Client: A loop tyrosine, ringed by heavy-chain side chains in my starting model, stands out on this target, a PTS EIIB type-3 domain-containing protein from Massilimicrobiota.

The target sequence is: MFNVIVCCTSGMSSNLLASKMNKLILSKNYHISLHVCGLYMLETGLKVKPDIILLTPYVKYARRKIERLYKDIPILDISMEEYGTMDVEEILDRIWKELSQK

My starting antibody Fv is: VH: EVQLQQSGAELVRPGSSVKISCKGSGYDIAEILINWVKQRPGQGLEWIGQIWPYYGIANYNGKFKGKATLTADKSSSTAYMQLSSLTSEDSAVYFCASSEVSNPGRLRFWGQGTSVTVSS VL: DIVLTQSPASLTVSLGQRATISCRASESVTFDDDSLLHWYQQKPGQPPKLLIYRGSNLESGIPARFSGSGSRTDFTLTINPVEADDVATYYCQQIFQEPLTFGGGTKLEIK

Folding the sequences together gives this model.
């Protein structure tokens, strides 16, 4: 079971993205547990150890800070196009590519 | 340079709706968020929400859900805010302000403001 | 919601003096060493104008006599020296979490 974190400051649109991702995860029987959080939770404590952290376009400015907090954890930026069109198939393909290199 | 031009002042009756426009220029529409901010006379600032005009994705302050509806027309680079079920508490100046998608909430460029007066 | 409390509510200073405006957050708005707090100036009849972003960074085109400092919950905007053009209301804003919130404002006047 891989713990995937989606970090965002935006509430409603990030929840919609996560819902679409979860439907695809279930339909493909992936061993992924998806967690949506804000920047505060990354600093003060996640309930799970992340295997990968995804950054929405809204939090891209904080990438360097997140890299310092999670030095050995892969960090992927969700592109503006991926987020705006909610291209969850492309996002999940990039997640699997990164996790398979571990 | 980014420029934001808002529609003119509105005098409206309680219970009605109003739609305010914010026309932008000088930016890549896919990389800009339009934020809306309320200021009552002699009061501070309240963030209403933001919209990503290119994709039509909006996020709201929970206080304004059901009151404000954010939309956009990317072909004309215009964002809109509709206020519904108006009361005297909605009488205010409303600003649009732009931020970058990669740095939301850094409100660099502001429209001139639109005054809404709700009169009984 | 993160509440931002500014003090004082109004401030009167002489030309050429230092003005200091405080903003206190109900929760930390600092991620790592990055403070997600901005400062705006608003003159009567005008929209707000960004002065300082992310705690201490001077926005392009803003005079160096404006500076920001602080971290976590306690932030300060300093204007030194104060000039006549600085008569305005000043607001802090946090962007650490939604909803984005502003402080109540500090009105600066010249003696």
């Amino acid at each position: 079971m891989f713990n995937v974190i989606v970090c965002c400051t935006s509430g409603m649109s990030s929840n919609l993205l996560a819902s679409k991702m979860n439907k695809l995860i279930l339909s493909k029987n992936y061993h992924i547990s998806l967690h949506v959080c804000g920047l505060y939770m990354l600093e003060t404590g996640l309930k799970v150890k992340p295997d990968i952290i995804l950054l929405t376009p809204y939090v891209k400015y904080a990438r360097r800070k997140i890299e310092r907090l999670y030095k050995d954890i892969p960090i992927l930026d969700i592109s503006m196009e991926e987020y705006g069109t909610m291209d969850v198939e492309e996002i999940l393909d990039r997640i699997w590519k990164e996790l398979s290199q571990k | 340079e980014v420029q934001l031009q808002q529609s003119g002042a509105e005098l409206v009756r309680p219970g009605s709706s109003v739609k305010i426009s914010c026309k932008g220029s000088g930016y890549d529409i896919a990389e800009i968020l339009i934020n809306w901010v309320k200021q009552r006379p002699g009061q501070g600032l309240e963030w209403i929400g933001q919209i990503w005009p290119y994709y039509g994705i909006a996020n709201y302050n929970g206080k304004f859900k059901g009151k404000a509806t954010l939309t956009a027309d990317k072909s004309s680079s215009t964002a809109y805010m509709q206020l519904s079920s108006l009361t005297s508490e909605d009488s205010a100046v409303y600003f649009c302000a732009s931020s970058e998608v990669s740095n939301p909430g850094r409100l660099r460029f502001w429209g001139q403001g639109t005054s809404v007066t709700v009169s009984s | 919601d993160i509440v931002l409390t500014q003090s004082p509510a109004s401030l009167t200073v002489s030309l050429g003096q230092r003005a200091t405006i405080s903003c206190r957050a109900s929760e930390s708005v600092t991620f790592d060493d990055d403070s997600l707090l901005h400062w705006y100036q608003q003159k009567p009849g005008q929209p707000p104008k960004l002065l300082i972003y992310r705690g201490s960074n001077l926005e392009s085109g803003i005079p160096a006599r404006f500076s920001g400092s602080g971290s976590r919950t306690d932030f300060t905007l300093t204007i030194n020296p104060v000039e006549a053009d600085d008569v305005a209301t000043y607001y802090c804003q946090q962007i650490f979490q939604e909803p984005l919130t502003f402080g109540g404002g500090t009105k600066l006047e010249i003696k």

Consultant: That is Tyr58. I label binder residues HC (heavy chain) or LC (light chain), leave target residues unprefixed, and number each chain sequentially. All structures and outcomes here are computed predictions, plausible but unmeasured.

Client: Trial 1 combines LC p.Asp32Tyr, p.Ile95Phe and p.Phe96Tyr. What happens?

Consultant: Predicted binding is weaker. In CDR-L1, LC Tyr32 keeps a backbone hydrogen bond to Glu43 but trades the Arg68 salt bridge for packing. In CDR-L3, LC Tyr96 gains a hydrogen bond to the Tyr40 backbone, while LC Phe95 finds no steady partner. The lost charge pair may outweigh the gains.

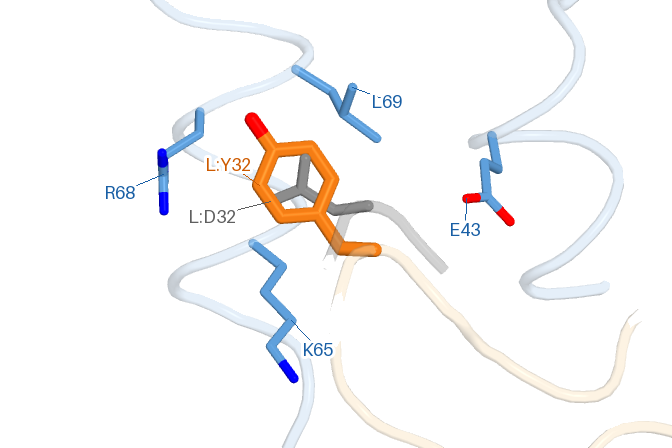
LC p.Asp32Tyr, with the old side chain gray, the new one orange, and target Glu43, Lys65, Arg68 and Leu69 blue. Here and below, any dashes link polar atoms that lie close in one sampled model; only those that persist from model to model count as bonds in the text.

Client: What about HC p.Ala58Val, in CDR-H2?

Consultant: It is expected to enhance affinity, and carries forward. Alanine has no steady contact, whereas valine grazes Met12 and Ser13, and framework HC Tyr60 now meets Met12. The branched side chain may help seat this stretch against the target.

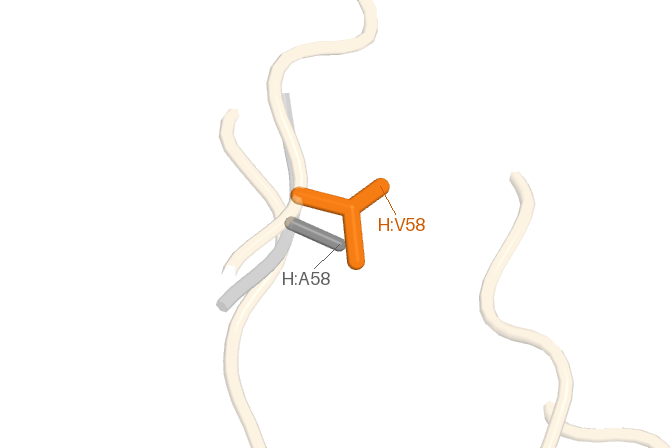
HC p.Ala58Val, with no target residue near enough to draw.

Client: And LC p.Phe31Tyr, p.Leu36Trp and p.Phe96Ile?

Consultant: That variant is much less likely to bind, by the model, and cannot be placed reliably. Beforehand, LC Phe31 nestles among helical residues including Leu39, Ile66 and Leu69, LC Leu36 meets Tyr61, and LC Phe96 meets Leu39 and Tyr40. A hydroxyl may suit that greasy pocket poorly, or tryptophan may crowd Tyr61.

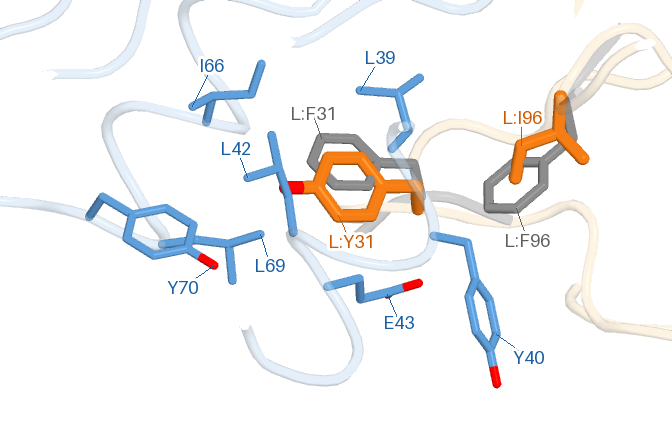
LC p.Phe31Tyr and p.Phe96Ile laid onto the earlier pose, near Leu39, Tyr40, Ile66 and Leu69.

Client: Trial 4 is HC p.Leu33Val, in CDR-H1.

Consultant: Predicted binding is sharply reduced. Leucine rests against Tyr58, while the valine variant has no dependable pose. Valine is also hydrophobic, but perhaps too short to reach the ring.

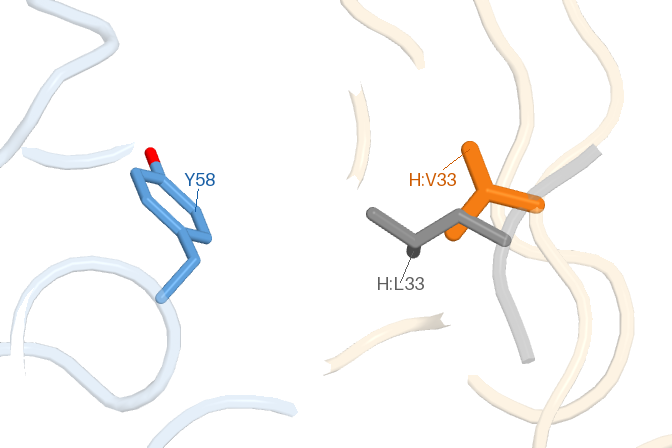
HC p.Leu33Val beside Tyr58.

Client: How do HC p.Ile57Leu and p.Ser102Glu fare?

Consultant: Predicted binding is stronger, so both join the best design so far. The old residues only skim the target. Now HC Leu57 lies against Ser13, Tyr83 and Met86, and HC Glu102, in CDR-H3, reaches Met80 and forms a salt bridge with Lys60. HC Trp52 also picks up Tyr58. Firmer contact at either edited position could explain the gain.

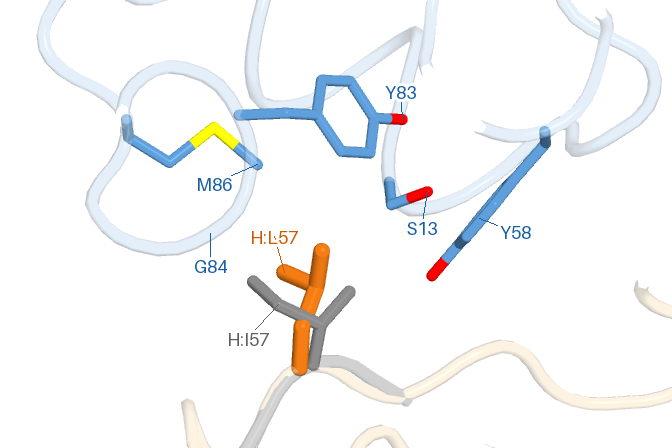
HC p.Ile57Leu among Ser13, Tyr58, Tyr83, Gly84 and Met86.

Client: Trial 6 brings HC p.Asn59Ser with LC p.Phe31Leu and p.Arg54Trp.

Consultant: Together they are expected to reduce affinity greatly. HC Ser59 keeps the hydrogen bond to Ser10 but loses those to Ser13. LC Leu31 lets go of Leu39, Ala62, Ile66 and Leu69. LC Trp54, in CDR-L2, gains packing against Tyr61, apparently too little to compensate for those smaller side chains.

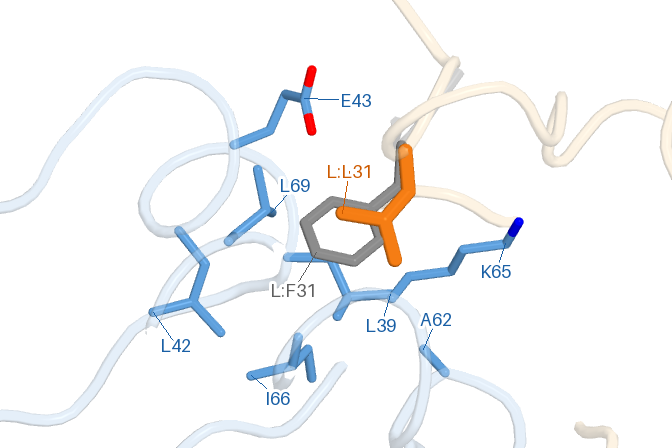
LC p.Phe31Leu with Leu39, Glu43, Ala62, Lys65, Ile66 and Leu69.

Client: What of HC p.Glu31Lys, p.Asn103Gly and p.Arg106Tyr?

Consultant: This set is superior by the score and is kept. HC Lys31 touches Met80 just as glutamate does, HC Gly103 remains marginal, and HC Tyr106 still has no steady partner. HC Leu57 gains Gly84 while HC Pro104 loses Tyr58. These contacts do not explain the improvement.

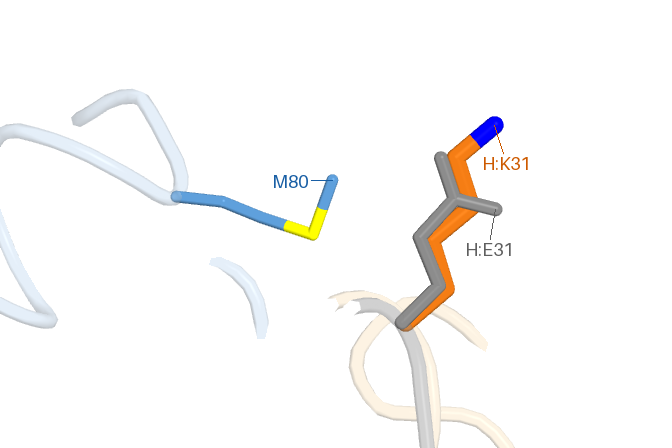
HC p.Glu31Lys beside Met80.

Client: Trial 8 has LC p.Phe31Ile, p.Asp32Glu and p.Arg54Ile.

Consultant: Predicted binding is reduced. LC Ile31 retains Leu39, Lys65 and Leu69 but loses Glu43, Ala62 and Ile66. LC Glu32, though still acidic, lacks the Arg68 salt bridge, and LC Ile54 loses a faint touch on Tyr61. Shape and length seem to matter in CDR-L1, beyond chemical class.

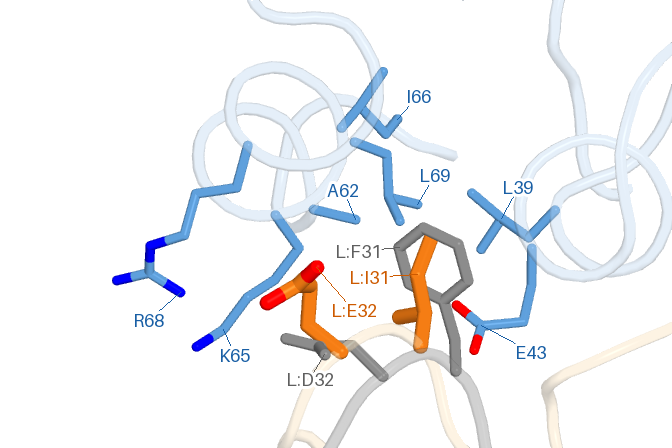
LC p.Phe31Ile and p.Asp32Glu near Leu39, Glu43, Lys65, Ile66 and Arg68.

Client: And HC p.Ala30Leu, p.Tyr55Leu and p.Val58Ile?

Consultant: They give far weaker predicted binding. HC Leu30 settles onto Met80, but HC Leu55 exchanges Met80 and Thr85 for Tyr83, and HC Ile58 only brushes Met12. HC Leu57 loses Gly84 and Met86, and HC Asn59 its bond to the Ser13 backbone, suggesting a wider disturbance of CDR-H2.

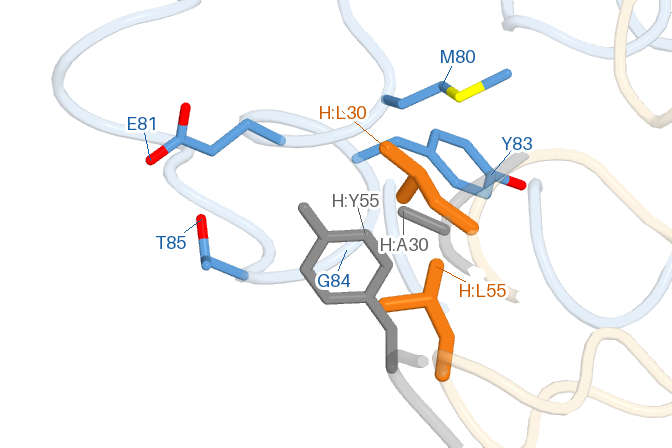
HC p.Tyr55Leu and p.Ala30Leu with Met80, Glu81, Tyr83, Gly84 and Thr85.

Client: What does HC p.Leu33Pro do?

Consultant: By the model, it makes binding far less likely. Leucine's contact with Tyr58 gives way to an uncertain pose. Proline constrains the backbone, but it also shares valine's short reach, a possible common cause.

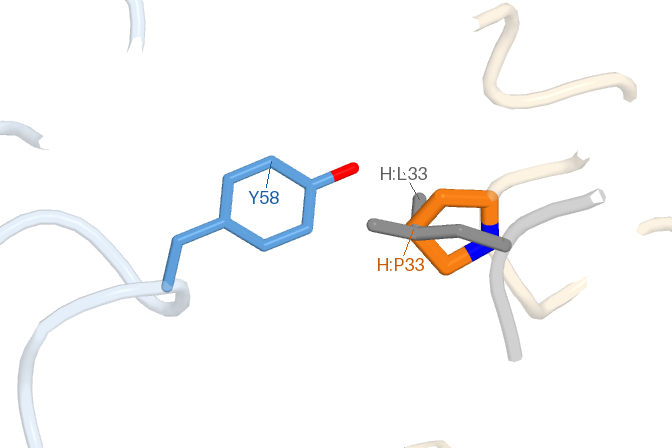
HC p.Leu33Pro beside Tyr58.

Client: Trial 11 combines HC p.Leu57Ile and p.Glu102Thr with LC p.Ile95Phe.

Consultant: Predicted binding is improved, making this the best design so far. HC Thr102 gives up the Lys60 salt bridge, keeps its packing against Pro57, Lys60 and Met80, and adds a backbone-to-backbone hydrogen bond with Tyr61. LC Phe95 reaches Thr9, where isoleucine only grazes Tyr61. HC Ile57 holds Tyr83 and Gly84 without Met86, and HC Asn59 shifts a hydrogen bond from Ser10 to Tyr58. No single edit can take the credit.

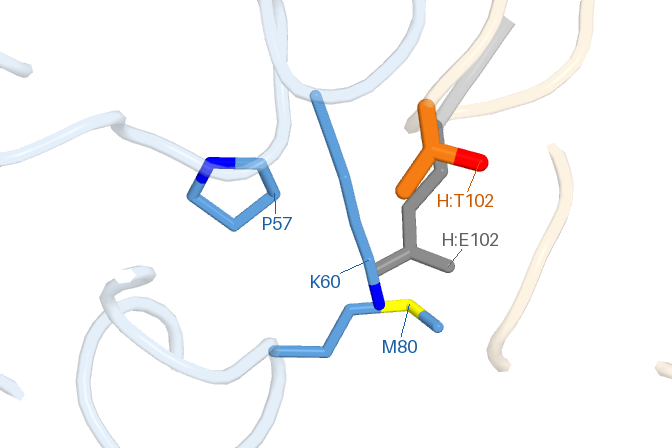
HC p.Glu102Thr with Pro57, Lys60 and Met80.

Client: How about HC p.Gly103Leu with LC p.Asp32Asn and p.Phe95Asp?

Consultant: The result is far inferior by the score, with no trustworthy pose. The edits add bulk near Tyr58 and Tyr61, neutralize a partner of Arg68, and replace the ring against Thr9 with a charge. Any of these could be responsible.

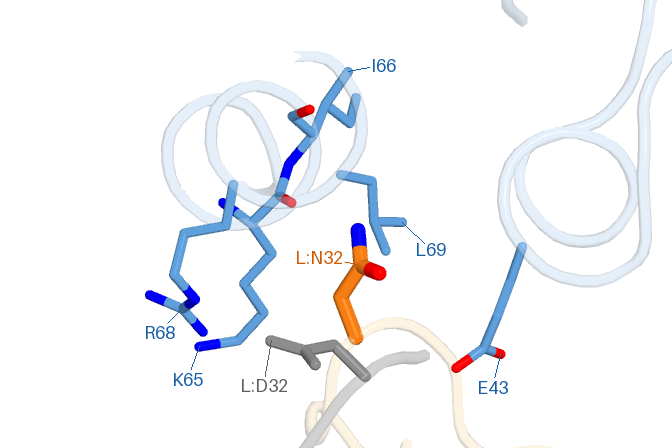
LC p.Asp32Asn laid onto the earlier pose, near Glu43, Lys65 and Arg68.

Client: Trial 13 is HC p.Thr102Val with LC p.Asp33Glu and p.Leu36Asp.

Consultant: Predicted binding is much weaker, and the new contacts are uncertain. Beforehand, HC Thr102 sits against Pro57, Lys60 and Met80, LC Asp33 pairs with Lys65 and Arg68, and LC Leu36 covers Tyr61. Burying a carboxylate against that ring may be costly, though the lost hydroxyl or longer acid could contribute.

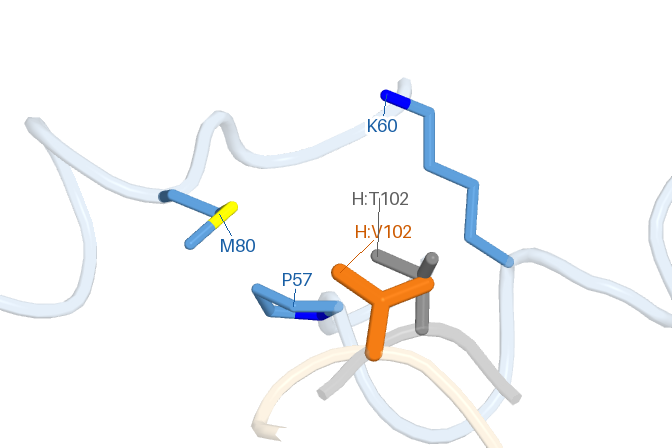
HC p.Thr102Val with Pro57, Lys60 and Met80.

Client: And HC p.Thr102Glu with LC p.Phe96Leu?

Consultant: Predicted binding is essentially unchanged, so neither is kept. HC Glu102 regains the Lys60 salt bridge and loses the Tyr61 backbone bond, possibly an even trade. LC Leu96 covers Leu39 and Tyr40 as phenylalanine does.

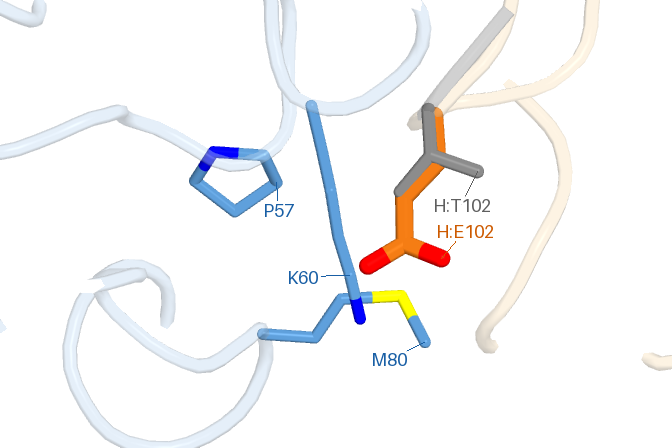
HC p.Thr102Glu with Pro57, Lys60 and Met80.

Client: What about LC p.Phe96Leu alone?

Consultant: It is about level by the score and is not adopted. Contact with Leu39 and Tyr40 persists, although HC Ile57 loses Tyr83. The ring appears dispensable here, which also suggests that glutamate and threonine are comparable at HC position 102.

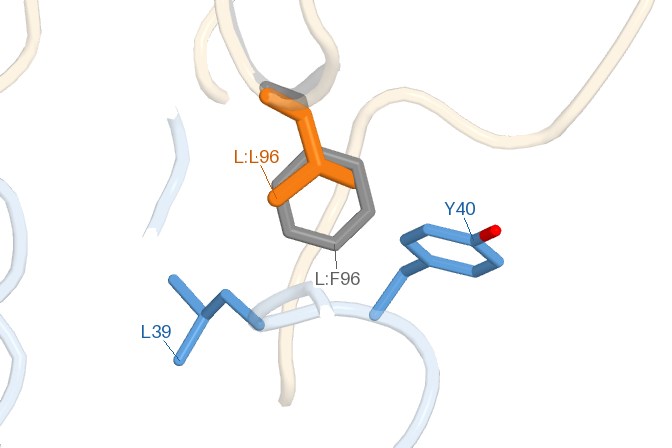
LC p.Phe96Leu beside Leu39 and Tyr40.

Client: Which design is best overall?

Consultant: The one from trial 11, with far stronger predicted binding than the start and a confidently modelled interface. It carries HC p.Glu31Lys, p.Ala58Val, p.Ser102Thr, p.Asn103Gly and p.Arg106Tyr, plus LC p.Ile95Phe.

Its sequence is: VH: EVQLQQSGAELVRPGSSVKISCKGSGYDIAKILINWVKQRPGQGLEWIGQIWPYYGIVNYNGKFKGKATLTADKSSSTAYMQLSSLTSEDSAVYFCASSEVTGPGYLRFWGQGTSVTVSS VL: DIVLTQSPASLTVSLGQRATISCRASESVTFDDDSLLHWYQQKPGQPPKLLIYRGSNLESGIPARFSGSGSRTDFTLTINPVEADDVATYYCQQFFQEPLTFGGGTKLEIK

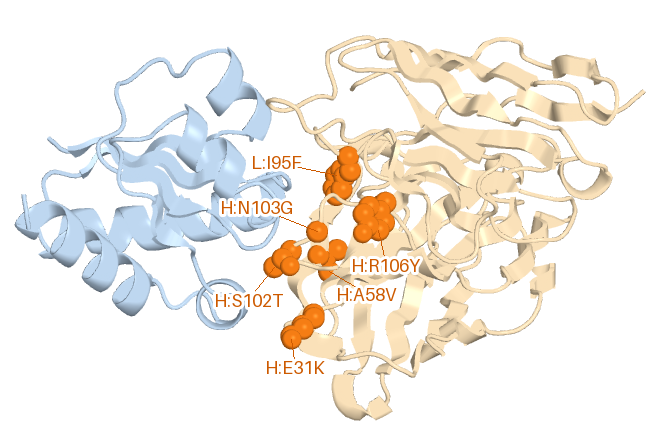
The final complex, with the target pale blue, the binder pale orange, and side chains that differ from the start as orange spheres.

Client: So what does this target want from a binder?

Consultant: The predictions favor leucine at HC 33 against Tyr58 and valine at HC 58 near Met12, both supported by single edits. Combined edits point to LC Phe31 in the hydrophobic pocket, aspartates at LC 32 and 33 facing Lys65 and Arg68, and LC Leu36 on Tyr61. They also favor HC Tyr55 over Met80 and Thr85, and HC Asn59 hydrogen-bonded to Ser13. HC 102 accepts threonine or glutamate, and LC 96 phenylalanine or leucine.

The clearest thing to avoid is shortening HC Leu33. Replacing LC Phe31, Asp32 or Leu36 also looks risky, although each is only ever changed alongside other edits.